# Designing a minibinder against a deazaflavin-dependent oxidoreductase

The target is a nitroreductase-family, deazaflavin-dependent oxidoreductase from the Terrabacteria group.

Target sequence (possibly a single domain): MNATRYIAPTGIDPIMNRMFNALPKWGIGVMGSRLLAVRGRSSGEWRTTMVNVLNDVDGTRYLVAPRGRTQWVRNIRVAGGGELRLGRRTEVFTVTEVADADKVPVLRLYLQKWGWEVGKFFEGVTKDATDAELAAIAPGFPVFRIN

Starting binder: SLEELLERLEREMIRMMKFLIKLKALFFELFEDDDDDDDDDDGGVTPEQRRRQAAFANFYSDMAEELIRKIEAKERLRRRQ

Computed backbone of the complex, before any changes:
Amino acid sequence: MNATRYIAPTGIDPIMNRMFNALPKWGIGVMGSRLLAVRGRSSGEWRTTMVNVLNDVDGTRYLVAPRGRTQWVRNIRVAGGGELRLGRRTEVFTVTEVADADKVPVLRLYLQKWGWEVGKFFEGVTKDATDAELAAIAPGFPVFRIN
Amino acid sequence: SLEELLERLEREMIRMMKFLIKLKALFFELFEDDDDDDDDDDGGVTPEQRRRQAAFANFYSDMAEELIRKIEAKERLRRRQ
């Protein structure tokens, strides 16, 4: 996989119906979701989407783009940060992009938490994959550490 | 009773969580990268589509904050036992 990888949205599908049927197991994952607001790289206007904020055991937080180099990824690489919003609650933050060599433990943790939601983008690589398998796909998955 | 209030709060929290899971899944399948950031030469989402994405995300965000408030309220009530 390469750094320009992108998977476009395809609309509602049968996997989404299966996710609805497993709701109790995934309720904790909802609590990690935030509205991500980042300045547009050309317009300077606020652009918003939803992201899953991954918490590591040491309190470090990460953003991962399972679809690859999305518009919010392109924006945050220029802006260096943005806002995480939850209703009226707002957190201003900055990021440092994680190098490919350092992504493996983050991607494994991300798949452990949200593999039920995003596993289809990982082309068969799961939380149980070897470090080598995760390292091989890492360039296709932008990862940002929240500072 | 306090027990009845806690049970009612728990049922409401579960219902809201189920709803939010559906909304989150729907957003990721419909909108995650439709938010175009206007390279002048690129085709992308219209301003109207951008407004719909923002409205959907804001609605989710408001509901998720309300769920968090209910969790906090339940925790306060439980500690009083």

All structures and binding effects here are computational predictions, not experimental measurements.

## The helices facing target V30 and L86

Trial 1 makes the binder replacements M17→D + A64→L + R69→D, and predicted affinity rises sharply. Where M17 in helix 1 rested on target G27, aspartate hydrogen-bonds to the backbone of target G29 and V30. In helix 2, A64 only grazed target L86, while leucine packs against target V30, S33 and L86. Position 69 trades a like charge near target R89 for a salt bridge. Each could plausibly help, though their shares cannot be separated. All three are carried forward.

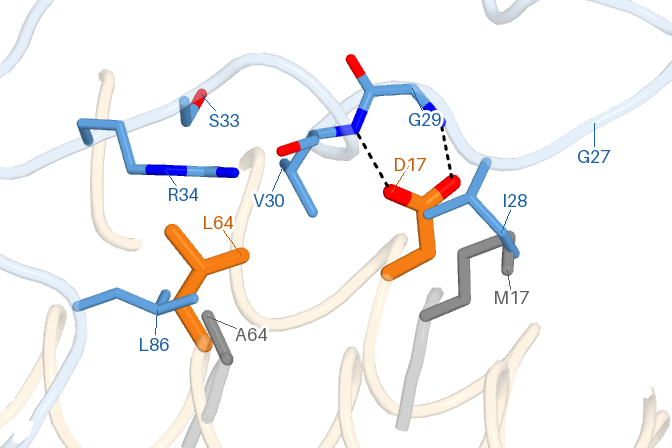
M17→D and A64→L near target G29, V30, S33 and L86, with old side chains gray, new ones orange and target residues blue. The close-ups each come from a single predicted structure, whose polar contacts are dashed; only those that persist from model to model count as bonds in the text.

With D17→E + F28→M in trial 2, the modelled interaction gets weaker. Glutamate keeps the charge, but its hydrogen bond moves to the backbone of target G27, suggesting that side-chain length matters here. Methionine still meets target M50, as F28 did, while binder L20 and F56 lose their packing. Neither replacement is kept.

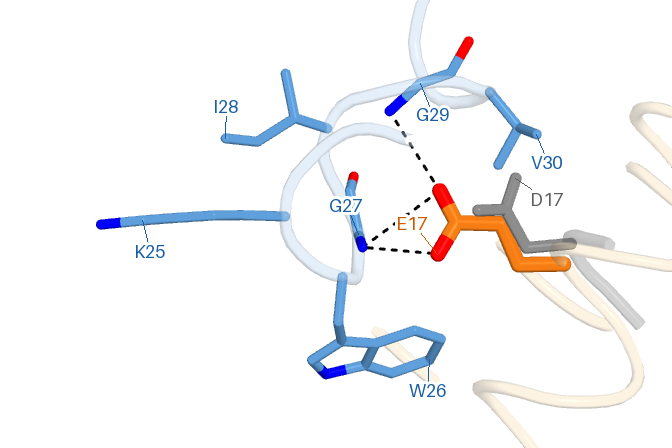
D17→E beside target W26, G27, G29 and V30.

Trial 3, K18→L + L64→K + L67→V + D69→K, is predicted to be severely damaging. The variant cannot be placed reliably on the target, so any explanation rests on the old contacts. One lysine would put a charge against the greasy V30 and L86 of the target, and the other would face target R89 with the same sign. Both are reasonable suspects, but the replacements at 18 and 67 also alter packing residues.

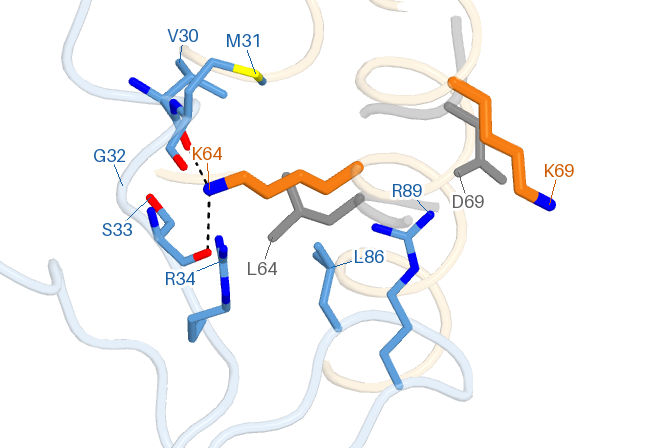
L64→K and D69→K near target V30, S33, L86 and R89.

D62→F + E72→Q leaves predicted affinity essentially unchanged in trial 4. Phenylalanine settles against target G87 and R88, where aspartate hardly reached, and glutamine gives up the salt bridge to target R89. Either the effects cancel or both are small. The best design so far remains that of trial 1.

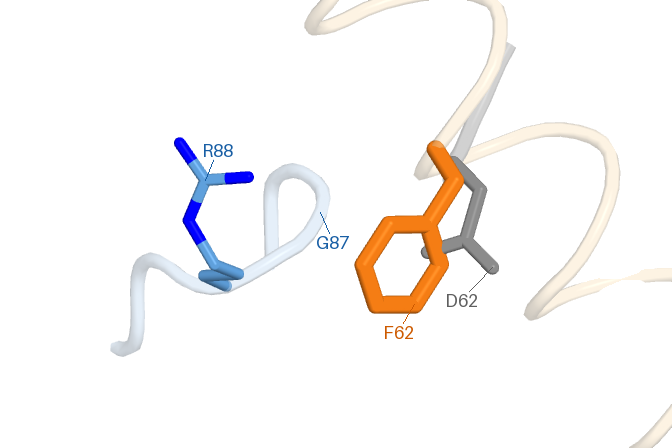
D62→F next to target G87 and R88.

In trial 5, D35→E + I68→W is predicted to bind better. Tryptophan retains the isoleucine's packing on target M31 and L86 and extends to target R34. A broad ring suits such a surface of nonpolar side chains and an arginine stem, so it is the likelier contributor. Loop residue E35, previously a free aspartate, only brushes target Q71. Both join the best design so far.

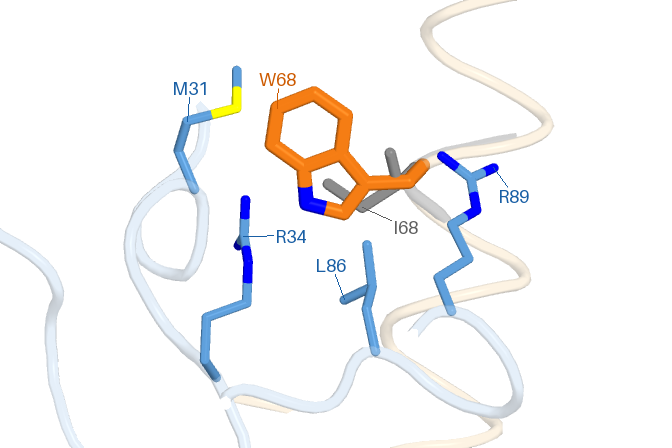
I68→W among target M31, R34, L86 and R89, with the old binder laid onto the new pose.

## The acidic loop and neighbouring helix positions

Trial 6 introduces E32→A + D37→G + A57→G + K74→F, and predicted affinity increases. Position 32 has no lasting contact before or after. G37 gains a backbone hydrogen bond to target R74, perhaps helped by glycine's flexibility, and F74 finds a hydrophobic partner in target L23 that lysine did not engage. G57 loosens the packing on target L35. The binder also shifts, which further blurs the credit. This variant becomes the best design so far.

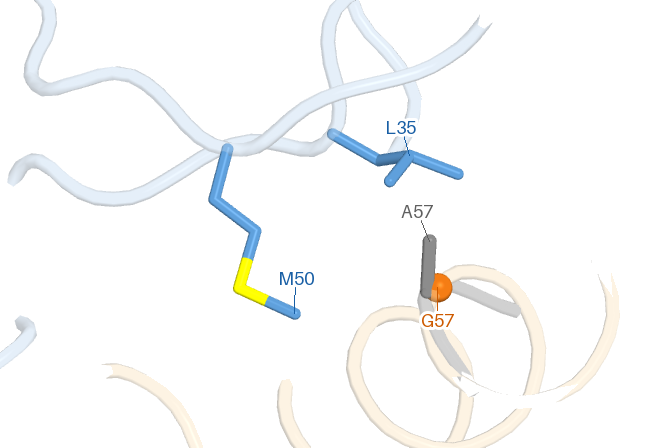
A57→G near target L35 and M50, with the old binder laid onto the new pose.

E35→D + R78→A, trial 7, is predicted to be tolerated, with no gain worth keeping. Either acid at 35 bonds to target Q71 through the backbone, so side-chain length seems unimportant. Alanine at 78 still touches target F20, suggesting that the long arginine is dispensable.

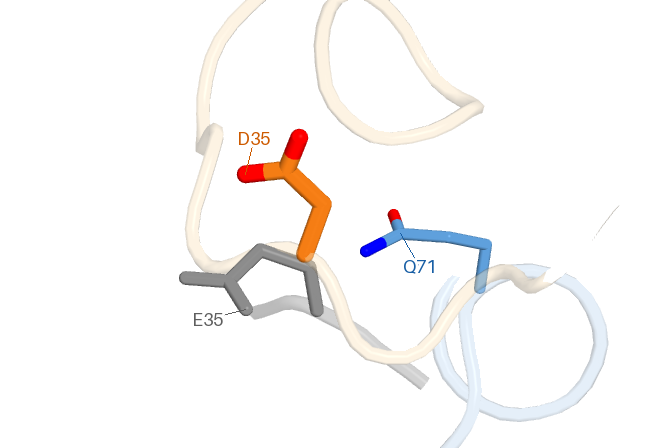
E35→D beside target Q71.

## The surface around target S33 and M50

Predicted affinity falls steeply with D17→Q + F28→I + L64→V + E75→D in trial 8. Glutamine leaves the hydrogen bond to the target V30 backbone and rests on target L23 instead. Isoleucine loses the phenylalanine's packing on target M50 and only skims target R67. Valine keeps target L86 but no longer reaches target V30 or S33. Position 75 stays out of contact. The loss probably comes from one or more of the first three.

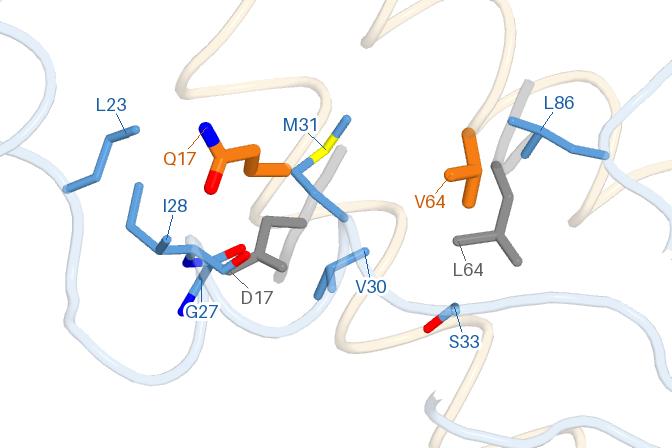
D17→Q and L64→V near target L23, V30, S33 and L86.

For E4→D + K24→I, trial 9, the modelled interaction gets much weaker. Neither acid at position 4 holds on to the target, which points to position 24. Binder K24 hydrogen-bonds to target S33 and N52, lies against target M50 and forms a salt bridge with target E117. Isoleucine has neither the reach nor the charged amine, and it replaces none of these contacts. The binder moves, and its D17, L20 and I21 lose contacts too.

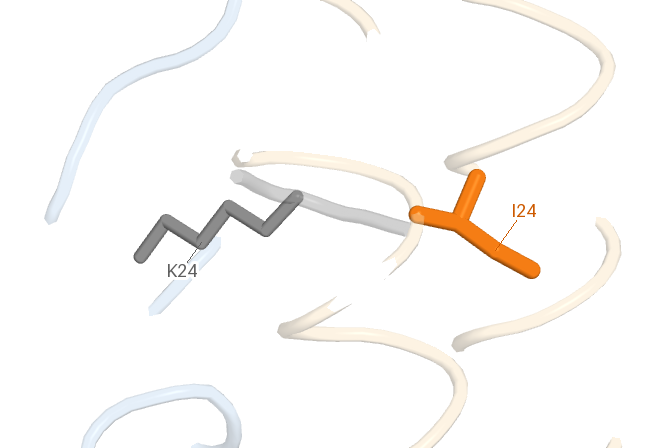
K24→I with the old binder laid onto the new pose and no target residue close enough to be drawn.

Trial 10 combines I14→A + F28→W + D33→I + W68→V and is predicted to bind far worse. Alanine lets go of target W26, and valine keeps target L86 but loses target M31. Tryptophan at 28 retains target R67 without target M50, so a larger ring does not necessarily cover more. Position 33 loses its faint loop contacts, and the pose changes. Thinner hydrophobic packing is a plausible cause.

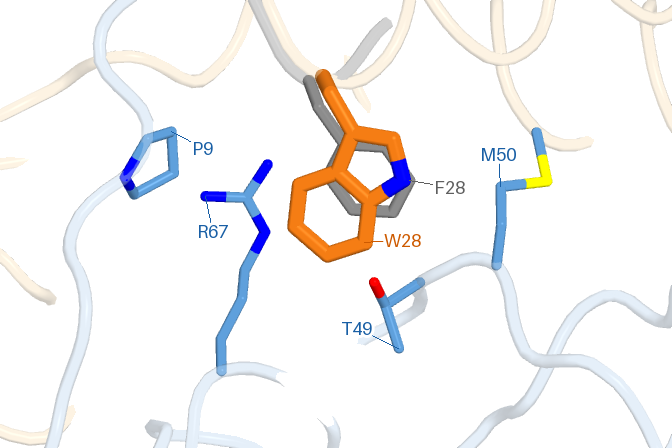
F28→W near target M50 and R67, with the old binder laid onto the new pose.

## Peripheral contacts and the target's G87 loop

Predicted affinity holds about level in trial 11, D36→W + R50→W + R78→F. W36 merely grazes target Q71, much as aspartate grazed target R74. W50 keeps the packing on target R47 while removing a like-charge pairing, and F78 adds target M16 to the existing contact with target F20. These look favorable, so the contacts do not explain the flat result. Trial 6 still provides the best design so far.

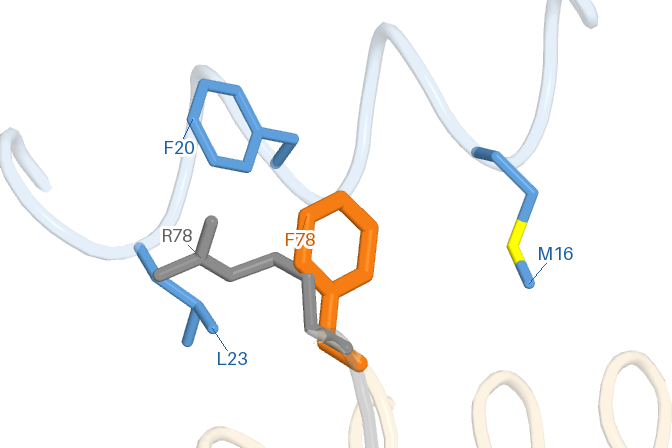
R78→F beside target M16, F20 and L23.

In trial 12, F28→I + E65→V + W68→N is predicted to be strongly damaging. Binder E65 lay along target L86, G87 and R89, with a hydrogen bond to the target R88 backbone and a salt bridge to target R89. Valine keeps only target L86. Asparagine at 68 holds target M31 but loses target L86, and isoleucine again makes only slight contact at 28. The binder shifts, perhaps because both helices lose support together.

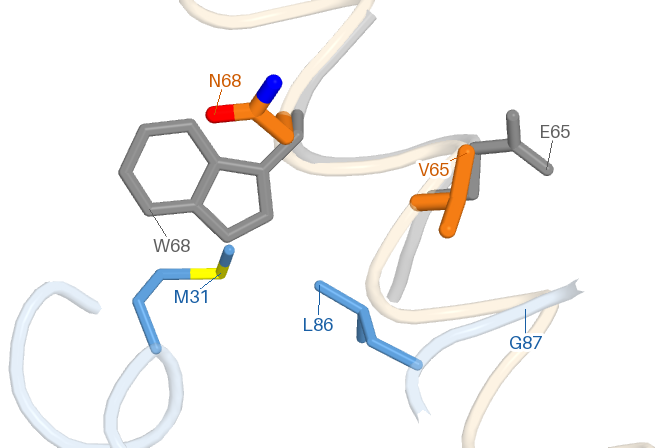
E65→V and W68→N near target M31, L86 and G87, with the old binder laid onto the new pose.

D17→P + D41→S brings a large decrease in predicted affinity in trial 13. Proline touches target W26 and G27 but cannot make the aspartate's hydrogen bond to target V30, and it tends to distort a helix. Serine barely reaches target S42, giving up a network that included hydrogen bonds to target S43 and N75 and a salt bridge to target R47. This trial alone cannot say which loss matters more.

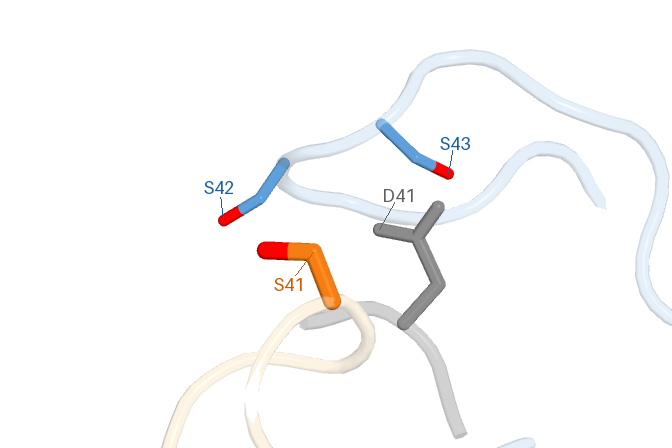
D41→S near target S42 and S43, with the old binder laid onto the new pose.

Trial 14, L6→I + M13→V + D41→Q + E65→H, is predicted to be tolerated but is not carried forward. I6 loses target M19, and position 13 remains marginal. Glutamine abandons the same network as serine did, which makes proline the likelier culprit in trial 13. Histidine loses the polar bonds of E65 but, unlike valine, still covers target L86, G87 and R89. Coverage may therefore count for more than charge at 65, although the pose also shifts.

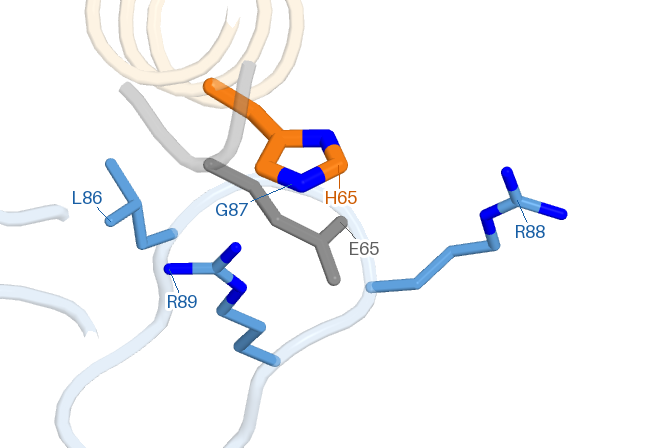
E65→H along target L86, G87, R88 and R89.

## The target's T48–N52 strand and early helices

The modelled interaction is about as strong as before with M13→V + I14→M + F27→Y + E72→W in trial 15. V13 gains packing on target W26 and I28, while methionine preserves the contact of I14 with target W26. Tyrosine keeps the ring against target T49 and M50 and adds a hydrogen bond to the target T48 backbone, though binder Q53 loses its own bond there as the pose adjusts. W72 exchanges target R89 for target M16, again suggesting that this salt bridge is optional.

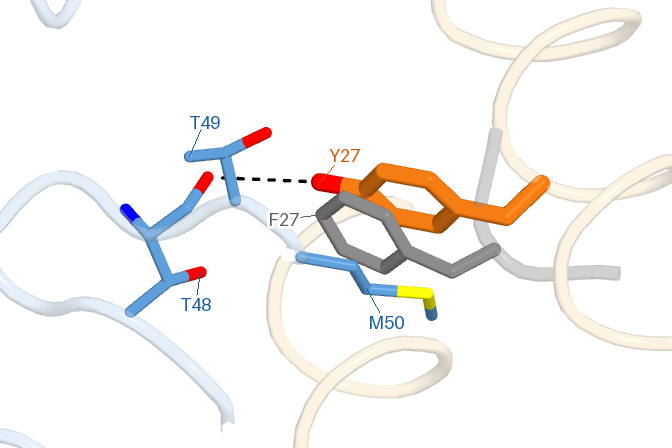
F27→Y beside target T48, T49 and M50.

With S1→P + K24→H + G57→F + R78→Y, trial 16 is predicted to bind much worse. No trustworthy pose emerges. Histidine is shorter than lysine and mostly uncharged, so it probably cannot link target S33, N52 and E117. Phenylalanine at 57 may also crowd target L35 and M50. Position 1 had no contact and 78 has already accepted an aromatic ring, making those weaker suspects.

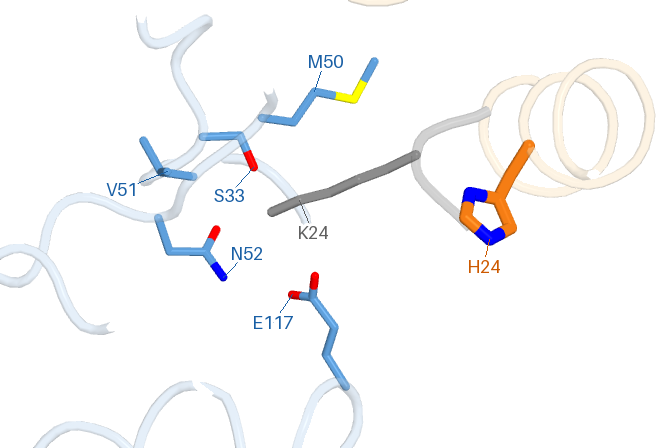
K24→H near target S33, N52 and E117, with the variant laid onto the earlier design's pose.

In trial 17, R11→D + F27→W + G57→D + L67→V makes predicted affinity fall a long way. Position 11 stays out of contact, and 67 touches only lightly before and after. Tryptophan still meets target T49 and M50. Aspartate hydrogen-bonds to target T48 but presses a charge against nonpolar target L35. Added bulk at 27 and 57 may force the accompanying shift, in which binder F28 loses target M50 and binder Y60 loses its bond to target S33.

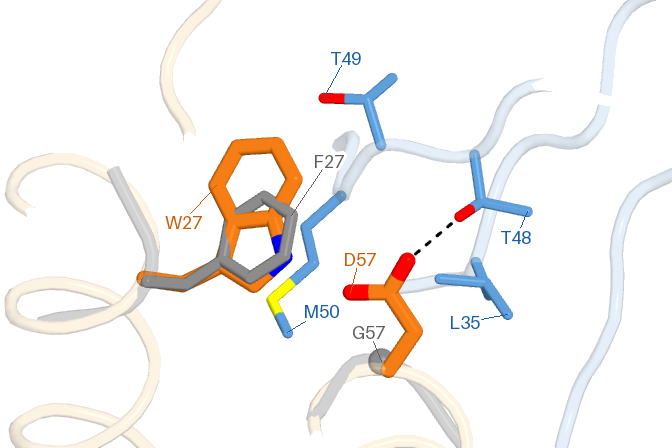
F27→W and G57→D near target L35, T48, T49 and M50, with the old binder laid onto the new pose.

Trial 18, E4→I + R8→K + E10→V + Y60→V, leaves predicted affinity much where it was. Positions 4 and 8 remain free of the target. V10 packs on target M19, where glutamate only brushed target A22. V60 keeps target M50 but loses the tyrosine's hydrogen bond to target S33, which is either dispensable or offset by new packing along helix 1.

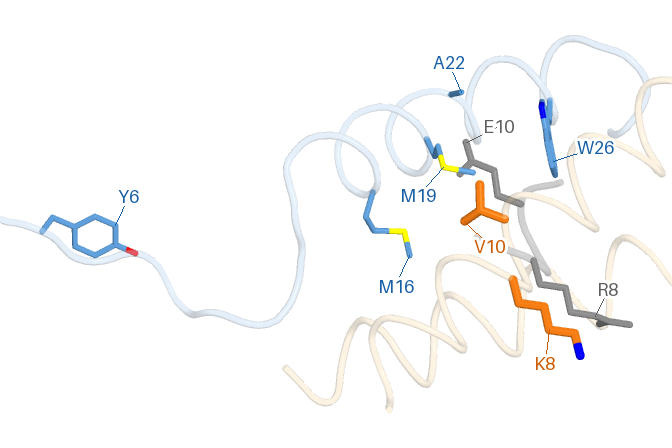
E10→V and R8→K near target M16, M19, A22 and W26.

## What this target wants from a binder

The best design overall comes from trial 6 and carries the replacements of trials 1, 5 and 6. It is predicted to bind far better than the starting binder, with a confidently modelled interface.

Final binder: SLEELLERLEREMIRMDKFLIKLKALFFELFADDEDGDDDDDGGVTPEQRRRQAAFGNFYSDMLEELWDKIEAFERLRRRQ

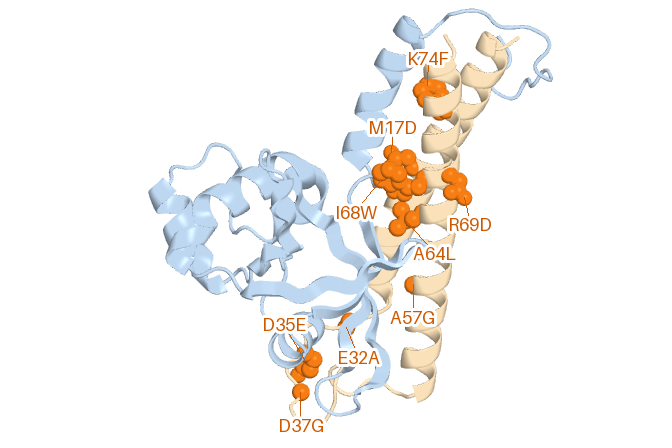
The final complex, with the target pale blue, the binder pale orange and side chains that differ from the start as orange spheres.

The predictions favor two polar anchors in binder helix 1: lysine at 24, reaching target S33, N52 and E117, and a short aspartate at 17 for the target V30 backbone. Around them they favor shape-matched packing, with phenylalanine at 28 on target M50 and R67, phenylalanine or tyrosine at 27, leucine at 64 across target V30 and L86, and tryptophan at 68 on target M31 and L86. Near target R89, they favor aspartate at 69 and glutamate or histidine at 65. Because replacements came in groups, these preferences are inferences.

Binder positions 35, 41, 72 and 78 appear more forgiving, and extra aromatics at the edges bring no clear predicted gain. The predictions argue against replacing K24 or D17, shrinking 64 or 68, putting lysine at 64 or 69, using tryptophan at 27 or 28, and placing a bulky or charged side chain at 57.